The target was a prolyl 4-hydroxylase alpha subunit Fe(2+) 2OG dioxygenase domain-containing protein from Burkholderia ubonensis, possibly a single domain of it: MRYVATGSHFRFYRYREGQYFKPHRDGSQQDGQNESRVTAFFYLNDADGGETVPMPYGPREQWAYRPISPRAGDALLFEHRVWHEGRSVNSGEKYVLRTDLFYTERINLVES

The starting design was a 74-residue minibinder: HLNGGFDEVDVSLSPEEQRELADAQRRAIEAAEERARAEGRADDVQLPMSRLPEDVRRFLERVAREALRELARR

The site lay mainly on the target's strands. The binder's first strand paired with target F12 and R14, its second region of backbone pairing ran along target G73, A75 and L77, and its two helices covered a hydrophobic face including target F10, F12, F42, L44 and Y95. All structures and effects described here are unverified predictions from a structural model. Substitutions always refer to the binder.

## Candidate 1

Q25N and R26F altered first-helix residues resting on target F42 and Y3, respectively, and L60E replaced a leucine against target F42 and L44. Swapping these in gave a much weaker predicted binder. N25 only grazed F42, while F26 and E60 kept the original partners. Placing a carboxylate on a hydrophobic patch was a plausible cost.

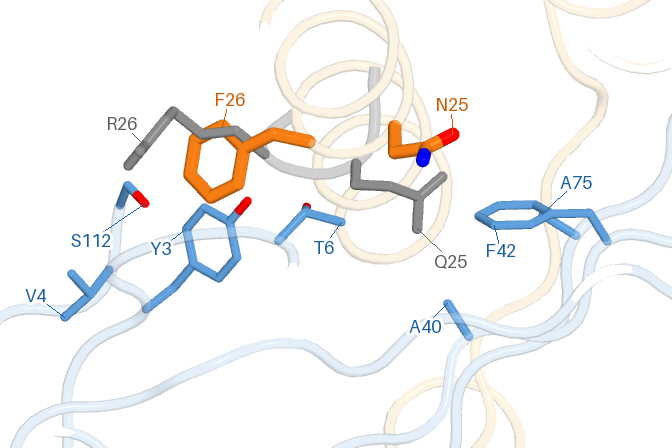
Q25N and R26F near target Y3, T6 and F42, with old side chains gray, new ones orange and target residues blue. The close-ups each come from a single predicted structure, whose polar contacts are dashed; the text counts only contacts that most of the models share.

## Candidate 2

E8Y replaced a strand glutamate salt-bridged to target R11. L21M, L68Y and L71Y changed helical leucines touching target F10/F42, F12/Y95 and R14, respectively. Under these substitutions, the modelled interface became much weaker, with no reliable binding mode. Loss of the charge pair or crowding by the tyrosines may have contributed.

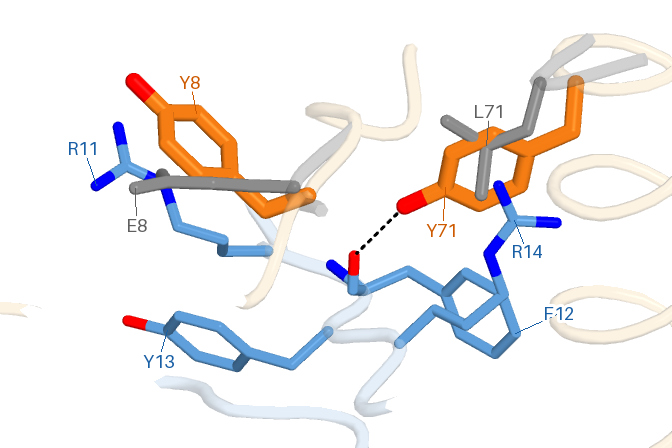
E8Y and L71Y beside target R11, F12, Y13 and R14.

## Candidate 3

V11I and Q18N changed residues touching target F10, with Q18 also hydrogen-bonding to the target backbone at T6 and G7. R26H and L71M altered contacts with target Y3 and R14. With these in place, predicted binding fell sharply. Neither I11 nor the shorter N18 packed against F10, and N18 lost the G7 bond. This may have outweighed M71's added contact with target F12.

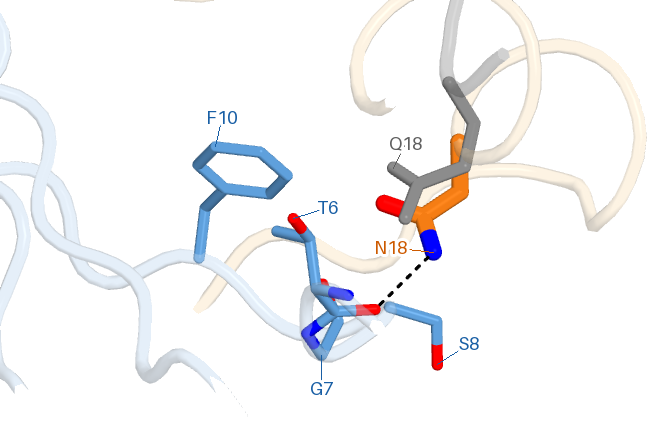
Q18N beside target T6, G7, S8 and F10.

## Candidate 4

D7E lengthened the acid paired with target R14, and A64L enlarged a second-helix residue touching target L44. In the loop, V45P changed a residue grazing target E79, and L47V one against target P54 and F78. Swapping in all four produced a stronger predicted binder, which became the best design so far.

L64 reached target F12 and Y95 as well as L44, plausibly filling hydrophobic space that alanine had left empty. E7 kept the salt bridge, and V47 added target L76. P45 made no persistent contact but may have stiffened the loop. The individual contributions were not separated.

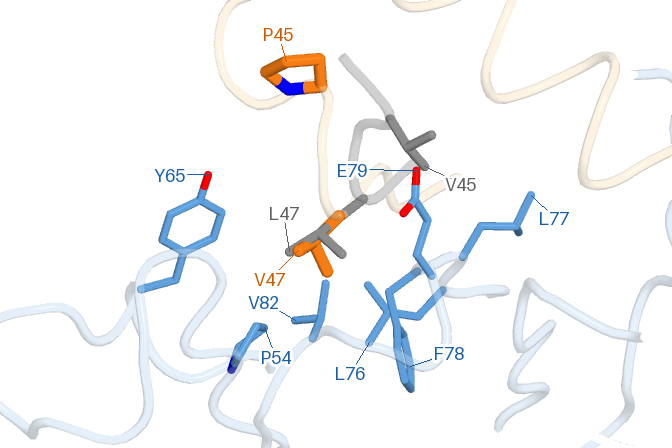
L47V and V45P near target P54, L76, F78 and E79.

## Candidate 5

V11F and L13M changed loop residues against target F12 and F10, and R57S shortened an arginine lying on target G73. Under these substitutions, the predicted interface became weaker. F11 added target F10 and M13 added target L97, whereas S57 scarcely reached G73. The extra hydrophobic contact may not have made up for the lost arginine.

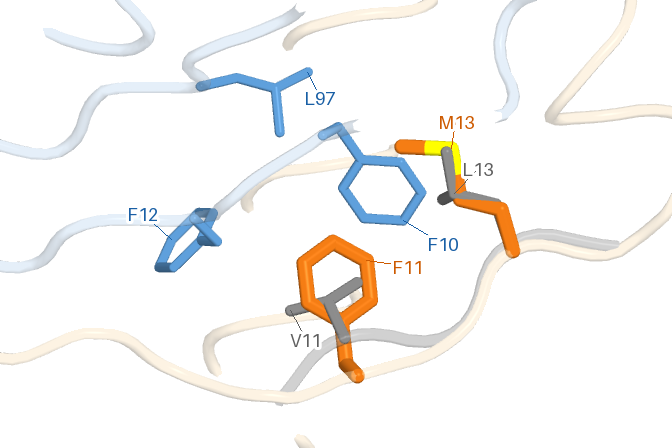
V11F and L13M with target F10, F12 and L97.

## Candidate 6

E7I removed the acid facing target R14, and L21Q replaced a leucine against target G7, F10 and T99. Q25K changed a glutamine hydrogen-bonded to target T6, G7, T99 and D100, and D44K reversed a charge beside target Y65. With these in place, computed binding dropped steeply and the binder could not be placed reliably. Losing a salt bridge while adding polar groups at a largely hydrophobic face was a likely cause.

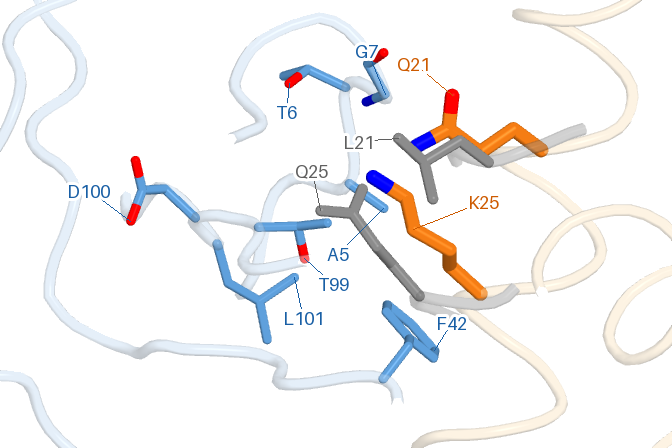
Q25K and L21Q, overlaid on the earlier design's pose, near target T6, G7, F42 and T99.

## Candidate 7

N3Q lengthened a residue touching target F21, E7D restored aspartate opposite target R14, and L52F enlarged a leucine against target F42 and A75. Swapping these in left a far weaker predicted binder. Q3 lost steady contact, but D7 bridged both target R14 and R16, and F52 kept its partners. Binder Q18 and L21 slipped off target G7, although the contacts did not clearly explain so large a decline.

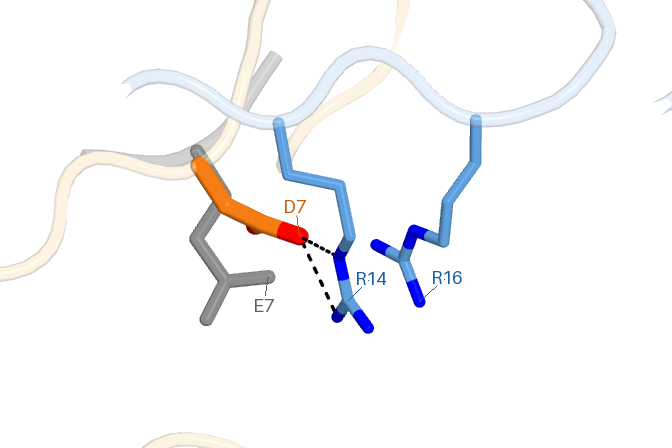
E7D with target R14 and R16.

## Candidate 8

G5N changed a glycine whose backbone bonded to target Q19. V9F enlarged a strand residue paired with target F12, and L60I altered the leucine on target F42 and L44. Under this set, the modelled interface weakened greatly. N5 gained bonds to target Q19 and Y20, and F9 kept the strand pairing, but I60 lost L44. Position 60 may have needed leucine's shape as well as its hydrophobicity.

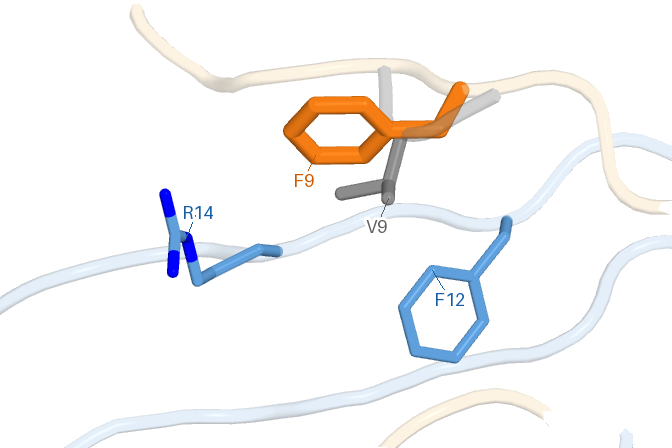
V9F beside target F12 and R14.

## Candidate 9

G4A changed a residue skimming target Q19 and Y20, and D44E one touching target Y65. A28Q and L52H placed polar groups where both original residues met target F42. With these in place, predicted binding fell markedly. A4 packed against Y20, Q28 shifted to target A75 and L77, and E44 lost Y65. H52 kept leucine's contacts, but its polar ring probably suited that surface less well.

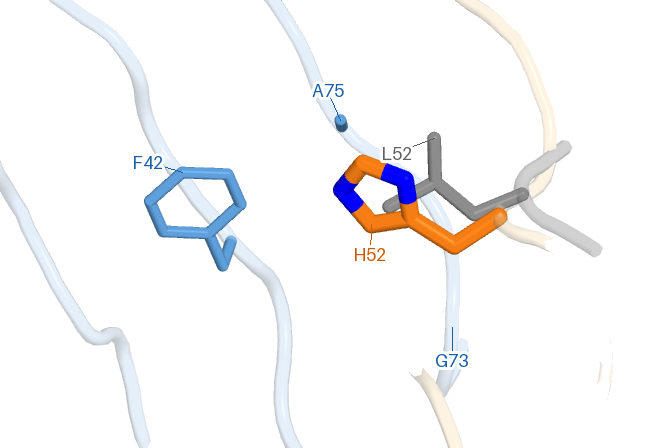
L52H with target F42, G73 and A75.

## Candidate 10

G5M and I29M changed residues contacting target Q19 and Y3/L101, respectively. R51I removed a salt bridge to target D74, and L64W enlarged the leucine among target F12, L44 and Y95. Swapping these in yielded a much weaker predicted binder with no dependable placement. Tryptophan may have overfilled the space, and isoleucine could not pair with D74.

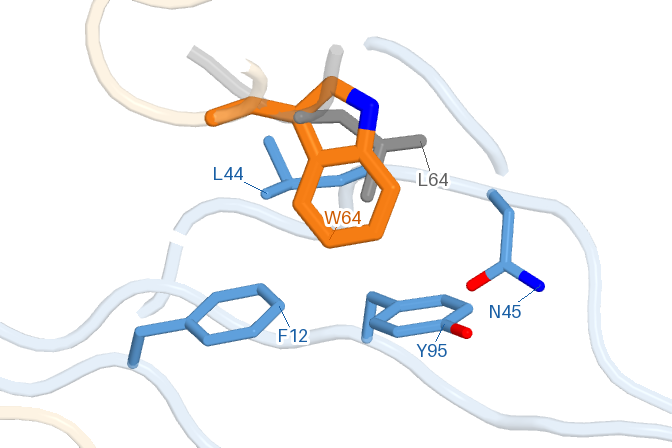
L64W among target F12, L44, N45 and Y95.

## Candidate 11

F6R replaced a ring nestled against target Y13, Y15 and F21. L21Q and A22K changed first-helix residues touching target G7/F10/T99 and A5/T6. Under these substitutions, the computed interface became far weaker and its geometry uncertain. All three exchanged nonpolar contact residues for polar or charged ones, which would be costly to shield from water.

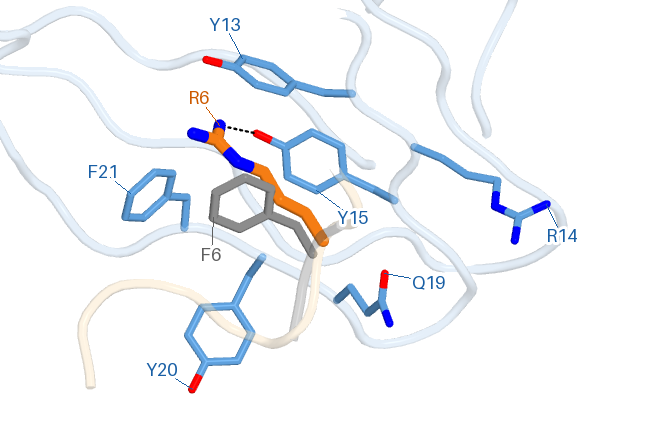
F6R near target Y13, Y15 and F21.

## Candidate 12

E7A removed the carboxylate paired with target R14, L21I reshaped the leucine on target F10, and A28E placed an acid at a position against target F42. With these in place, predicted binding fell heavily, and no credible arrangement emerged. The charge had been removed from a complementary arginine and introduced beside a hydrophobic ring, both probably unfavorable.

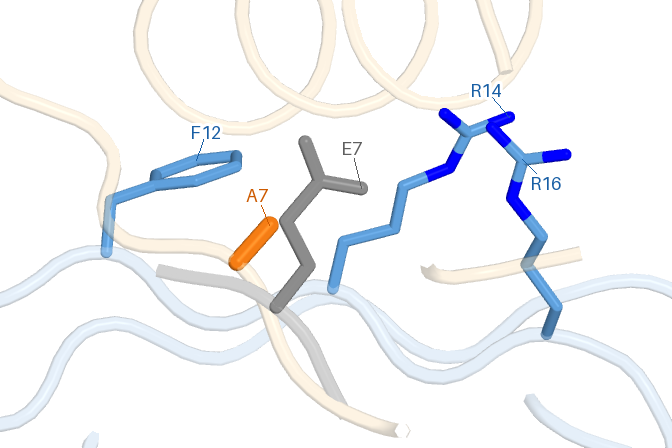
E7A, overlaid on the earlier design's pose, with target F12, R14 and R16.

## Candidate 13

L2R changed a residue grazing target K22, and Q46L a loop residue against target P56. Q25S shortened the glutamine that packed against target F42 and L101 and made several hydrogen bonds nearby. Swapping these in gave a stronger predicted binder, and all three were carried forward in the best design so far.

L46 packed against target E79 and bonded to it through the backbone, extending the pairing along that edge. S25 kept only a bond to target T6, while binder Q18 and L21 regained target F10 and F42, respectively. The small serine may have let the helix settle differently. R2 remained peripheral.

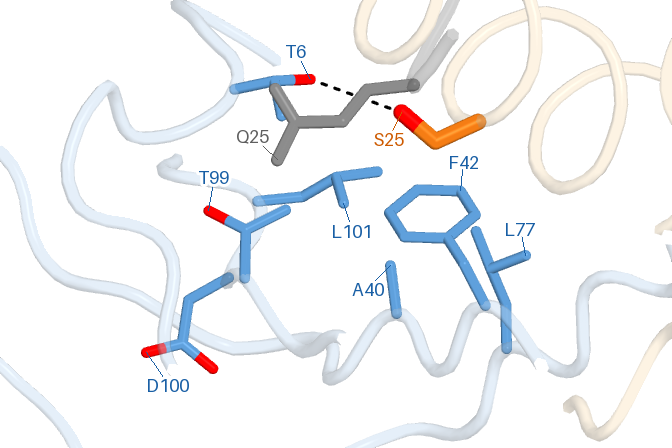
Q25S near target T6, F42, T99 and L101.

## Candidate 14

F6Y added a hydroxyl to the ring against target Y15 and F21, and E7Y removed the acid now bridging target R14 and R16. S25L and D44H replaced residues hydrogen-bonded to target T6 and Y57. Under this set, the predicted interface became much weaker, leaving the binder's position unresolved. Lost polar pairings and added bulk at position 25 were plausible causes.

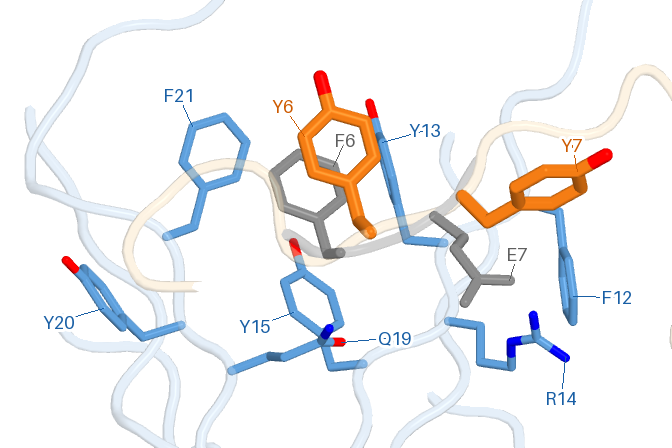
F6Y and E7Y near target R14, Y15 and F21.

## Candidate 15

F6E replaced the ring on target Y15 and F21. L64A, L68V and L71I changed three second-helix leucines that all touched target F12. With these in place, modelled binding dropped sharply. E6 bonded to target Y13 but left Y15 and F21, and binder E7 lost its hold on target R14. A64 and V68 no longer reached target Y95, and I71 lost R14. Both the aromatic anchor and the helical packing appeared to have loosened.

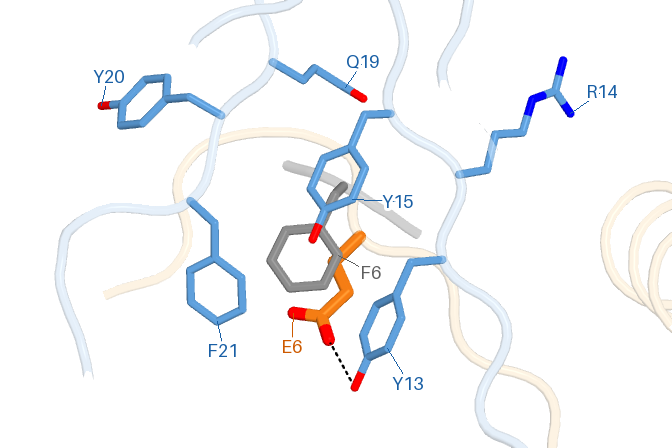
F6E near target Y13, Y15 and F21.

## Candidate 16

E8D shortened the acid paired with target R11, A22V enlarged a residue against target T6, and L68M changed the leucine on target F12 and Y95. Swapping these in produced a far weaker predicted binder that could not be positioned with confidence. Though chemically conservative, they may have disturbed the reach and fit required at these sites.

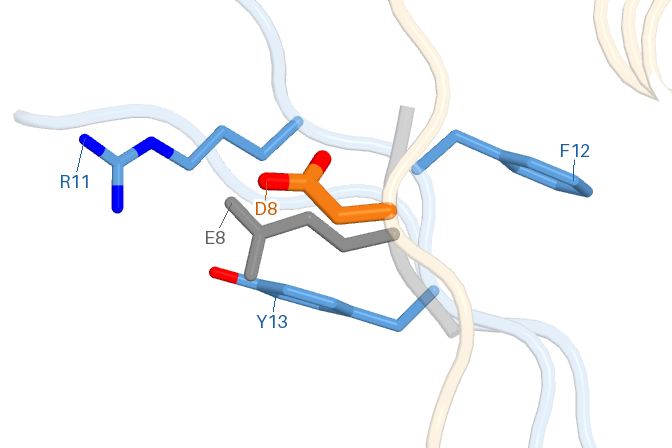
E8D with target R11, F12 and Y13.

## The final design and the target's preferences

Candidate 13 was the best overall, combining L2R, D7E, Q25S, V45P, Q46L, L47V and A64L. It was predicted to bind better than the starting design, through a confidently modelled interface: HRNGGFEEVDVSLSPEEQRELADASRRAIEAAEERARAEGRADDPLVPMSRLPEDVRRFLERVLREALRELARR

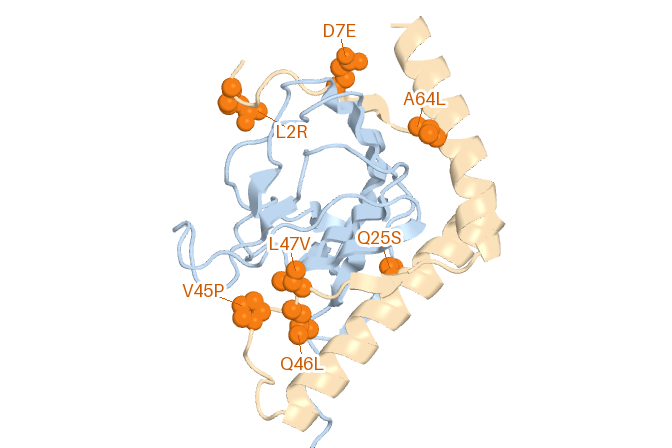
The final complex, with the target pale blue, the binder pale orange and side chains differing from the start as orange spheres.

Because substitutions were always combined, preferences at single positions remained inferences. The predictions favored backbone pairing along two edges: binder residues 7–11 with target F10, F12 and R14, and binder residues 46–52 with target G73, A75, L77 and E79. Complementary charges accompanied both, with binder E7 facing target R14 and R16, E8 and D10 facing target R11, and R51 facing target D74.

Elsewhere, the predictions favored phenylalanine at binder position 6 against target Y15 and F21, and leucines at positions 21, 52, 60, 64, 68 and 71 over the face containing target F10, F12, F42, L44 and Y95. Small residues appeared to suit positions 22, 25 and 28. The predictions argued against removing the paired charges, putting polar groups on the hydrophobic face, or exchanging those leucines for larger, smaller or differently branched side chains.